Interviewer: The target is a P-loop containing nucleoside triphosphate hydrolase protein from Glomeromycetes: MRNLRQPSQKLEILSNFIIENYNKFRKKSNITNKPLIVGLNGIQGCGKTTIANELVKYLKATNDLSVVTCSIDDFLLTYKDQCKLAEKNFGNKLLEFRGQPGTHDILLGKQILQELCDVQKKYSDLHENVSIPSYDKSLNNGRGDRSPNWNVILPPIHIILIDGWCLGFNHLSSSKLKEAYDNASSCSALKSHPISHLEIINENLKQYEENWYPFLDIFICIEAEDINYVYQWRLEQEHNMKKTGKNGMSDEQVKSFIDRYMPSYELYLETLYNENFFSGNFKEIYGMHLKLLLNREREIIKVTLF

The starting design is a 78-residue minibinder: MSDEEILEKLRRILGDDYEKVEEFFRKFVKRVAGRKLDRNQKRYLIEILRKKFPKFANPELQSEEIIEQLVNAYRKQQ

Computed backbone of the complex, before any changes:
Amino acid sequence: MRNLRQPSQKLEILSNFIIENYNKFRKKSNITNKPLIVGLNGIQGCGKTTIANELVKYLKATNDLSVVTCSIDDFLLTYKDQCKLAEKNFGNKLLEFRGQPGTHDILLGKQILQELCDVQKKYSDLHENVSIPSYDKSLNNGRGDRSPNWNVILPPIHIILIDGWCLGFNHLSSSKLKEAYDNASSCSALKSHPISHLEIINENLKQYEENWYPFLDIFICIEAEDINYVYQWRLEQEHNMKKTGKNGMSDEQVKSFIDRYMPSYELYLETLYNENFFSGNFKEIYGMHLKLLLNREREIIKVTLF
Amino acid sequence: MSDEEILEKLRRILGDDYEKVEEFFRKFVKRVAGRKLDRNQKRYLIEILRKKFPKFANPELQSEEIIEQLVNAYRKQQ
Repeated sequence: MRNLRQPSQKLEILSNFIIENYNKFRKKSNITNKPLIVGLNGIQGCGKTTIANELVKYLKATNDLSVVTCSIDDFLLTYKDQCKLAEKNFGNKLLEFRGQPGTHDILLGKQILQELCDVQKKYSDLHENVSIPSYDKSLNNGRGDRSPNWNVILPPIHIILIDGWCLGFNHLSSSKLKEAYDNASSCSALKSHPISHLEIINENLKQYEENWYPFLDIFICIEAEDINYVYQWRLEQEHNMKKTGKNGMSDEQVKSFIDRYMPSYELYLETLYNENFFSGNFKEIYGMHLKLLLNREREIIKVTLF
Repeated sequence: MSDEEILEKLRRILGDDYEKVEEFFRKFVKRVAGRKLDRNQKRYLIEILRKKFPKFANPELQSEEIIEQLVNAYRKQQ
């Protein structure tokens, strides 16, 4: 494989970051069987799934590390439950379709993350396995649904990579949310929605902060130089999915789909990109959060270690 | 080494524990179905068997090749 002979710059930087922190993690706990949990944020289409898959192969080949990947999209509500949520929030376009905070099964995600952390502690129960749910985005004319076929995970697990477009978003105070809304231009994505709808999304983030974020040991963030790259990148992603014969969204549906995410990008990316994810925890948080800034071609412009 | 030879070796080494280990493997192969085990999974399986069944700690059973052959042998018995 070309990547194994000479890894890309992204693969090299990310693998070194993960290996260094994995070694520190193992040194602090001589007997721990808990895997290192790596959070990975990136906007739609940024290449996070591709790099995650490359990391799995590379870390196994170079360091004998067993890496499991999953996405917060794997924890999305079933199609049926998503429709119920949309009905309960009739008129709120942010909750009409999957994706925004509130459209994930928070307790399922917490349960699965806990089971993955505990898989090696259940030494005598090797016959028991953990299965990660899977979400098929092509079902229901592109609206998606939870797959009946879950991914069985076999130990050992050294590292868990979990990715998500909104992983790491933190809710704003009511005053900061109102300030962001009031100061937004009339053309902003924020102004396309009543503030009361944005307040619901903001409140929903608390569930992720309380139930998912405590699992994260280190954090990686992929920033696009221009947020508008998300339209091009997600469209490319949709076209690639359609090449495998799966049903999907039209180009117009992709744009409408992405438009629903833009309000959250406007609210939450500034903090995500400019503050240490682990700030407020301990003084020894330097080096646990890495950011890559990418140009339109997904090439690295800058690396920031917090 | 043939499947019959490896299973006879296992029986000789394990003695009274053989039936318990056989049941472990029978359940294990059913659970993993036809999936191929990677190196880490084979090493982990050796570790589990050694700790769960003291006689499995015999040096003759501590190789990835032996574990792979045992898994394959019990698969054929399904």

Where do they meet?

Designer: The binder's third helix lies across the target's Leu154–Pro156 loop, reaching target Asp64 on one side and Tyr123 on the other. Its second helix meets the target loop around Leu126. All structures and outcomes here are computed from predicted interfaces, not measured.

Interviewer: Does p.Lys51Trp in the binder weaken binding?

Designer: No, predicted binding looks unaffected. Lys51, in the third helix, has no stable partner, while tryptophan rests against target Tyr123. Elsewhere, binder Arg39 gains a salt bridge to target Asp64, but contacts with target Leu126 and Asn129 are lost. These shifts may cancel, and Lys51 stays.

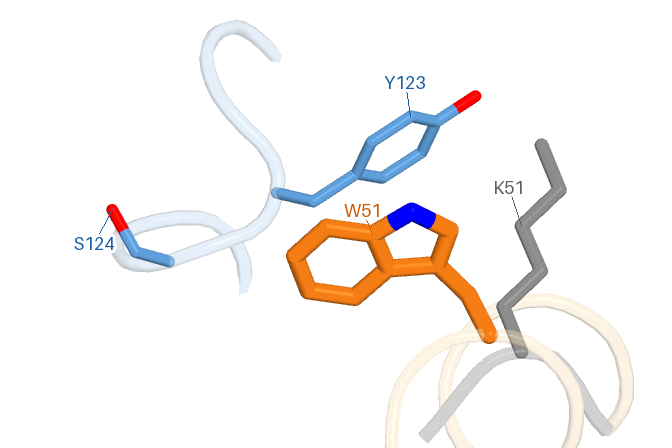
The p.Lys51Trp mutation, old side chain gray and new orange, with target Tyr123 and Ser124 in blue. The close-ups each come from a single predicted structure, whose polar contacts are dashed; some don't hold up in repeat predictions, and the text doesn't count them.

Interviewer: Does p.Asp38Val improve binding, or is it a liability?

Designer: It's a predicted liability. Asp38, in the loop before the third helix, forms a salt bridge with target Lys60. Valine has no charge to offer, which may be why the mutant has no reliable placement.

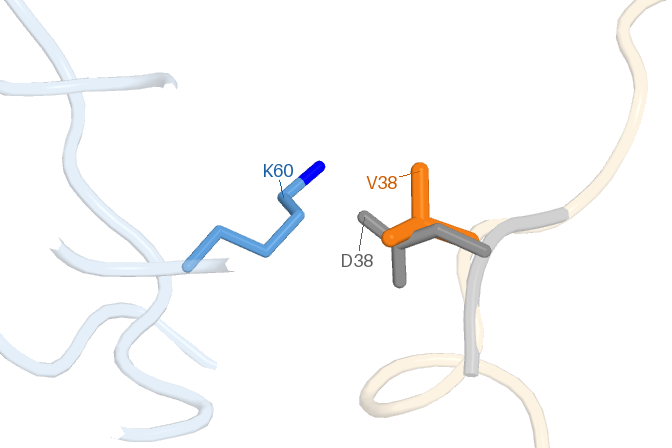
The p.Asp38Val mutant overlaid on the earlier pose, beside target Lys60.

Interviewer: Is this binder improved by p.Gln41Glu?

Designer: It appears not; modelled binding worsens. Gln41, in the third helix, lies against target Leu154. Glutamate has much the same shape, yet the docking becomes uncertain, so a charge probably sits poorly beside that nonpolar loop.

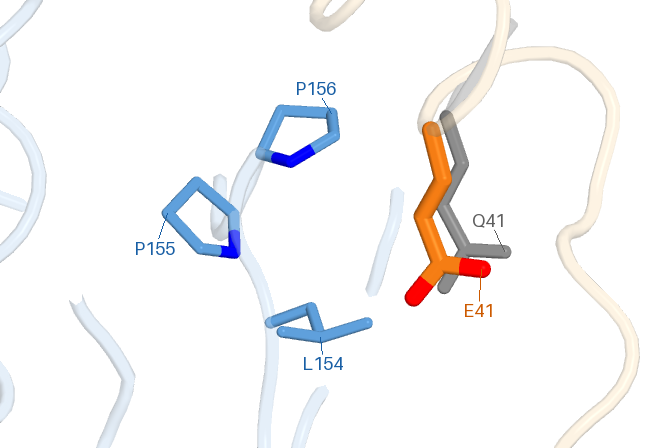
The p.Gln41Glu mutation with target Leu154, Pro155 and Pro156.

Interviewer: Does p.Tyr44Leu weaken binding?

Designer: Yes, it's predicted to. Tyr44, a helical turn further on, nestles against target Gln120, Pro155 and Pro156, whereas the mutant finds no convincing position. Aromatic rings stack well on prolines, and leucine lacks that flat face.

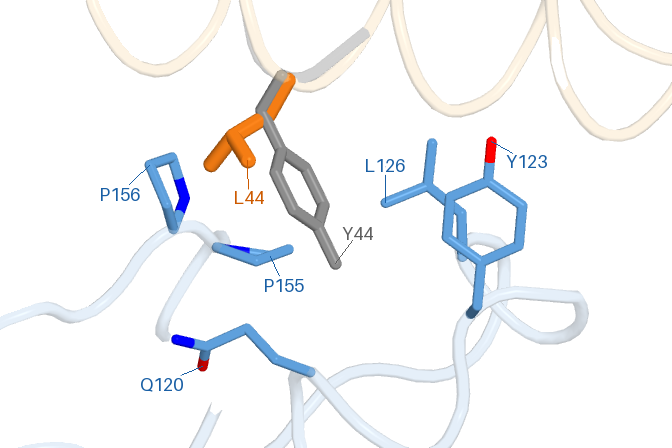
The p.Tyr44Leu mutant overlaid on the earlier pose, near target Gln120, Tyr123, Pro155 and Pro156.

Interviewer: Does p.Asn40Lys help or hurt?

Designer: It hurts predicted binding. Asn40, early in the third helix, hydrogen-bonds to the target's Ser66 and Asp64 backbone and touches its Pro156. Lysine may be too long for that niche, though the mutant's arrangement is too uncertain to tell.

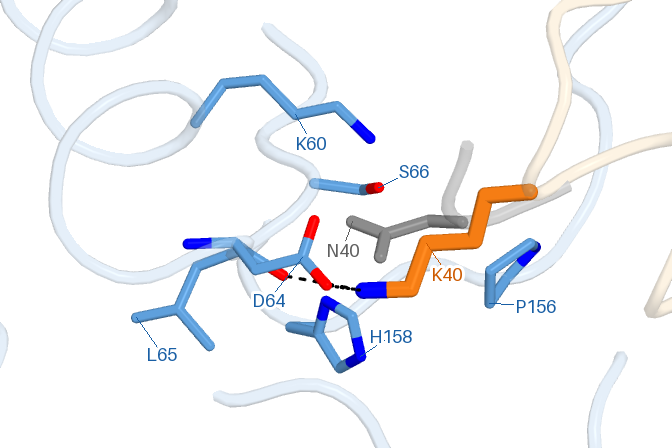
The p.Asn40Lys mutation among target Lys60, Asp64, Ser66 and Pro156.

Interviewer: Is the binder improved by p.Arg43Lys?

Designer: It appears not; the prediction hardly changes. Arg43, in the third helix, forms a salt bridge with target Asp64, which the shorter lysine only grazes. That bridge seems dispensable. The starting sequence remains the working design.

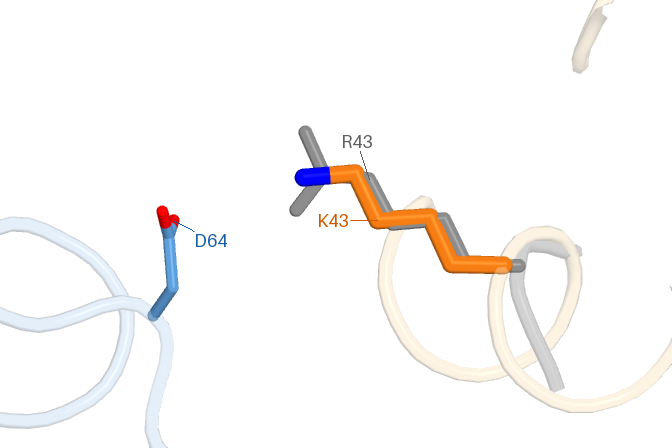
The p.Arg43Lys mutation beside target Asp64.

Interviewer: Does p.Ile48Ala weaken binding?

Designer: No, computed binding is about the same. Ile48, further along that helix, leans on target Tyr123, while alanine makes no lasting contact. The packing apparently adds little in this design, but with no gain, isoleucine stays.

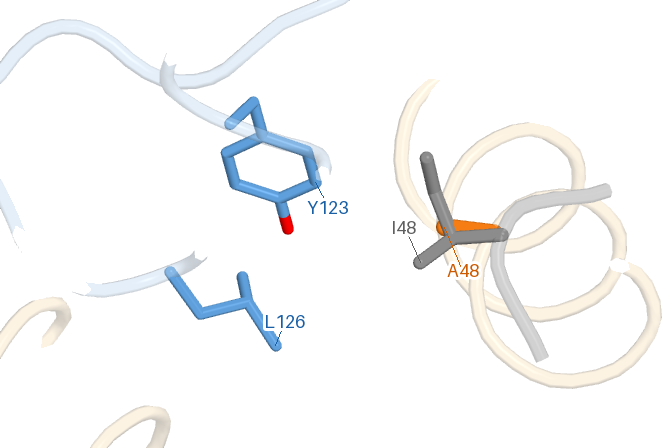
The p.Ile48Ala mutation with target Tyr123 and Leu126.

Interviewer: Does p.Tyr44Phe improve binding, or is it a liability?

Designer: It improves predicted binding and enters the working design. The ring keeps target Gln120, Pro155 and Pro156 and now also meets Tyr123. Shedding the hydroxyl may let it settle better into this largely nonpolar patch. Elsewhere, binder Lys27 reaches target Leu126, binder Gln41 reaches target Pro156, and binder Lys52 forms a salt bridge with target Asp125.

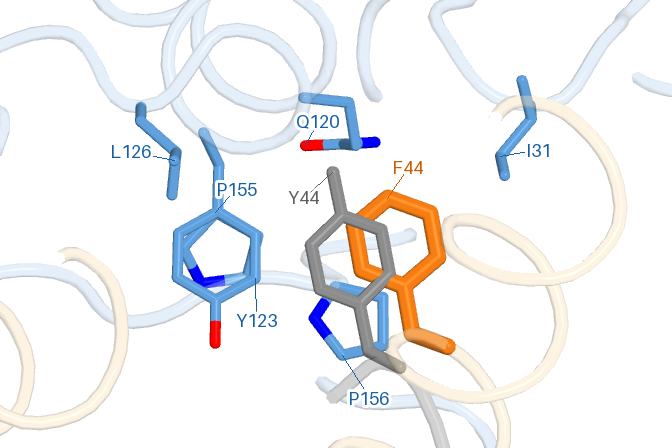
The p.Tyr44Phe mutation among target Gln120, Tyr123, Pro155 and Pro156.

Interviewer: Is that working design improved by p.Gln41Ile?

Designer: It appears not; predicted binding worsens sharply. Glutamine lies against target Leu154 and Pro156, and with isoleucine no dependable complex emerges. Since glutamate also fares badly, the position may need an unbranched, neutral side chain that can donate a hydrogen bond.

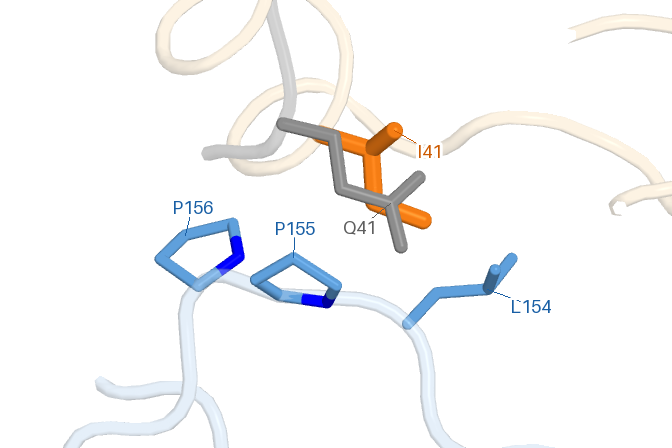
The p.Gln41Ile mutation with target Leu154, Pro155 and Pro156.

Interviewer: Does p.Phe44Asp weaken binding?

Designer: Yes, severely, in the prediction. Phenylalanine spans the target's Tyr123 and prolines, while the aspartate mutant has no settled placement. A small charged group would leave that surface uncovered and be costly to bury.

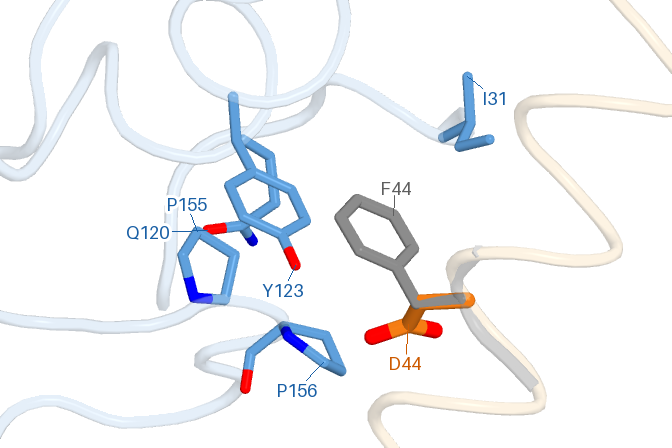
The p.Phe44Asp mutant overlaid on the earlier pose, near target Gln120, Tyr123, Pro155 and Pro156.

Interviewer: Is p.Ile48His an improvement or a liability?

Designer: A liability, as modelled. Histidine touches target Tyr123 and Ser124, just as isoleucine now does. Binder Arg35 and Asp38 pick up contacts, but binder Phe28, Arg31 and Gln41 lose interactions with target Tyr123, Asn129 and Pro156, respectively. Alanine is tolerated in the starting design, so perhaps the polar ring disturbs its neighbours.

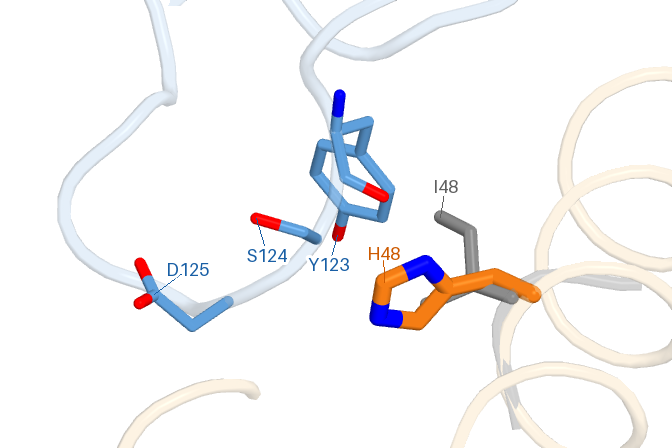
The p.Ile48His mutation, with the old binder overlaid on the new pose, near target Tyr123, Ser124 and Asp125.

Interviewer: Is the binder improved by p.Asn40His?

Designer: It appears not; computed binding is much worse, and the docking is unreliable. Histidine can form hydrogen bonds, but its ring probably cannot reproduce asparagine's fit against the target's Asp64 backbone and Ser66.

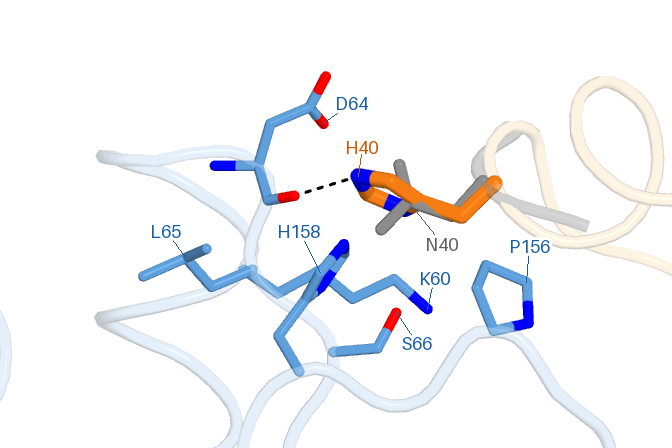
The p.Asn40His mutation among target Lys60, Asp64, Ser66 and Pro156.

Interviewer: Does p.Arg31Met weaken binding?

Designer: No, it greatly strengthens predicted binding and joins Phe44 in the working design. Arg31, in the second helix, hydrogen-bonds to the backbone of target Tyr123 and His127. Methionine gives up those bonds but keeps the packing against target Tyr123 and Leu126 and the main-chain bond to Asn129. The contacts alone don't explain the gain; plausibly, methionine covers this patch without the cost of burying a charge.

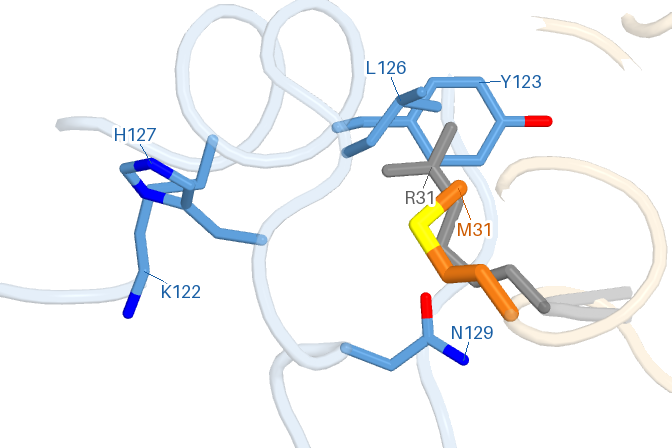
The p.Arg31Met mutation with target Tyr123, Leu126, His127 and Asn129.

Interviewer: With Met31 and Phe44 in place, does p.Asn40Lys help or hurt?

Designer: It hurts predicted binding badly. Asparagine here hydrogen-bonds to target Asp64 and touches Pro156. Lysine keeps the proline contact, pairs with Asp64 and bonds to target Ser66. However, its charge lands near target Lys60, which loses its salt bridge to binder Asp38. The repulsion and that loss probably outweigh the new bonds.

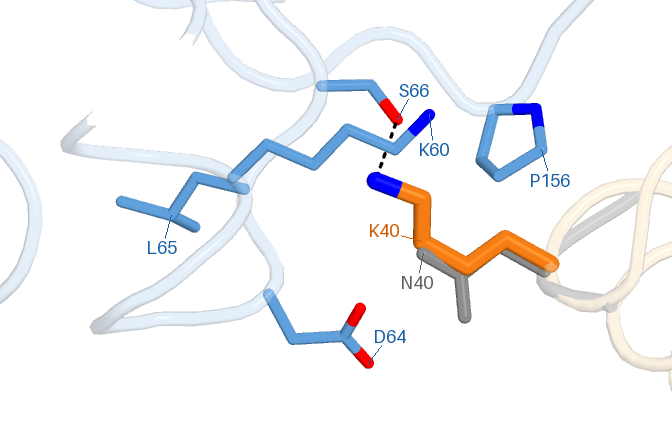
The p.Asn40Lys mutation beside target Lys60, Asp64, Leu65, Ser66 and Pro156.

Interviewer: Is the binder improved by p.Phe28Leu?

Designer: It appears so from the prediction, and the mutation is kept. Both side chains reach from the second helix to target Tyr123 and Leu126. With leucine, binder Leu45 gains contact with Tyr123 while binder Val32 loses it, so the smaller residue may let the helices repack around that ring.

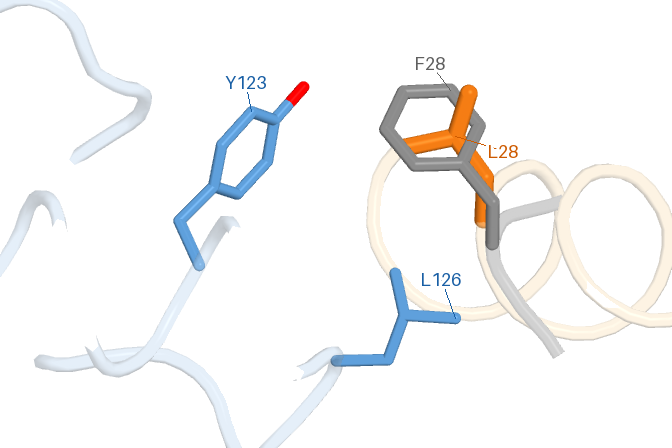
The p.Phe28Leu mutation with target Tyr123 and Leu126.

Interviewer: Which design ranks best overall?

Designer: The one carrying p.Phe28Leu/p.Arg31Met/p.Tyr44Phe, predicted to bind far better than the start: MSDEEILEKLRRILGDDYEKVEEFFRKLVKMVAGRKLDRNQKRFLIEILRKKFPKFANPELQSEEIIEQLVNAYRKQQ

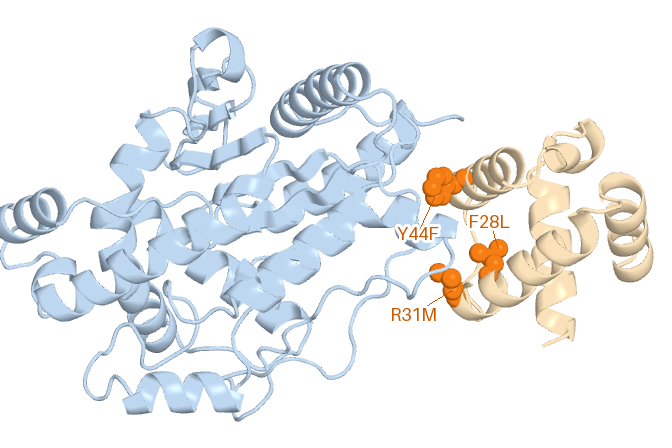
The final complex, target pale blue and binder pale orange, with side chains that differ from the start as orange spheres.

Interviewer: What does this target want from a binder?

Designer: The predictions favor nonpolar cover for target Tyr123 and Leu126, supplied by binder Leu28 and Met31, and a plain aromatic ring at binder position 44 against target Pro155 and Pro156.

Alongside that, they favor specific polar residues: Asp38 to pair with target Lys60, compact Asn40 for target Asp64 and Ser66, and Gln41, whose amide bonds to the target's Leu154 backbone in the final model. Binder positions 43 and 51 look more forgiving, though each has only one substitution to judge by.

In the binder, they argue against valine at 38, lysine or histidine at 40, glutamate or isoleucine at 41, losing the ring at 44, and histidine at 48.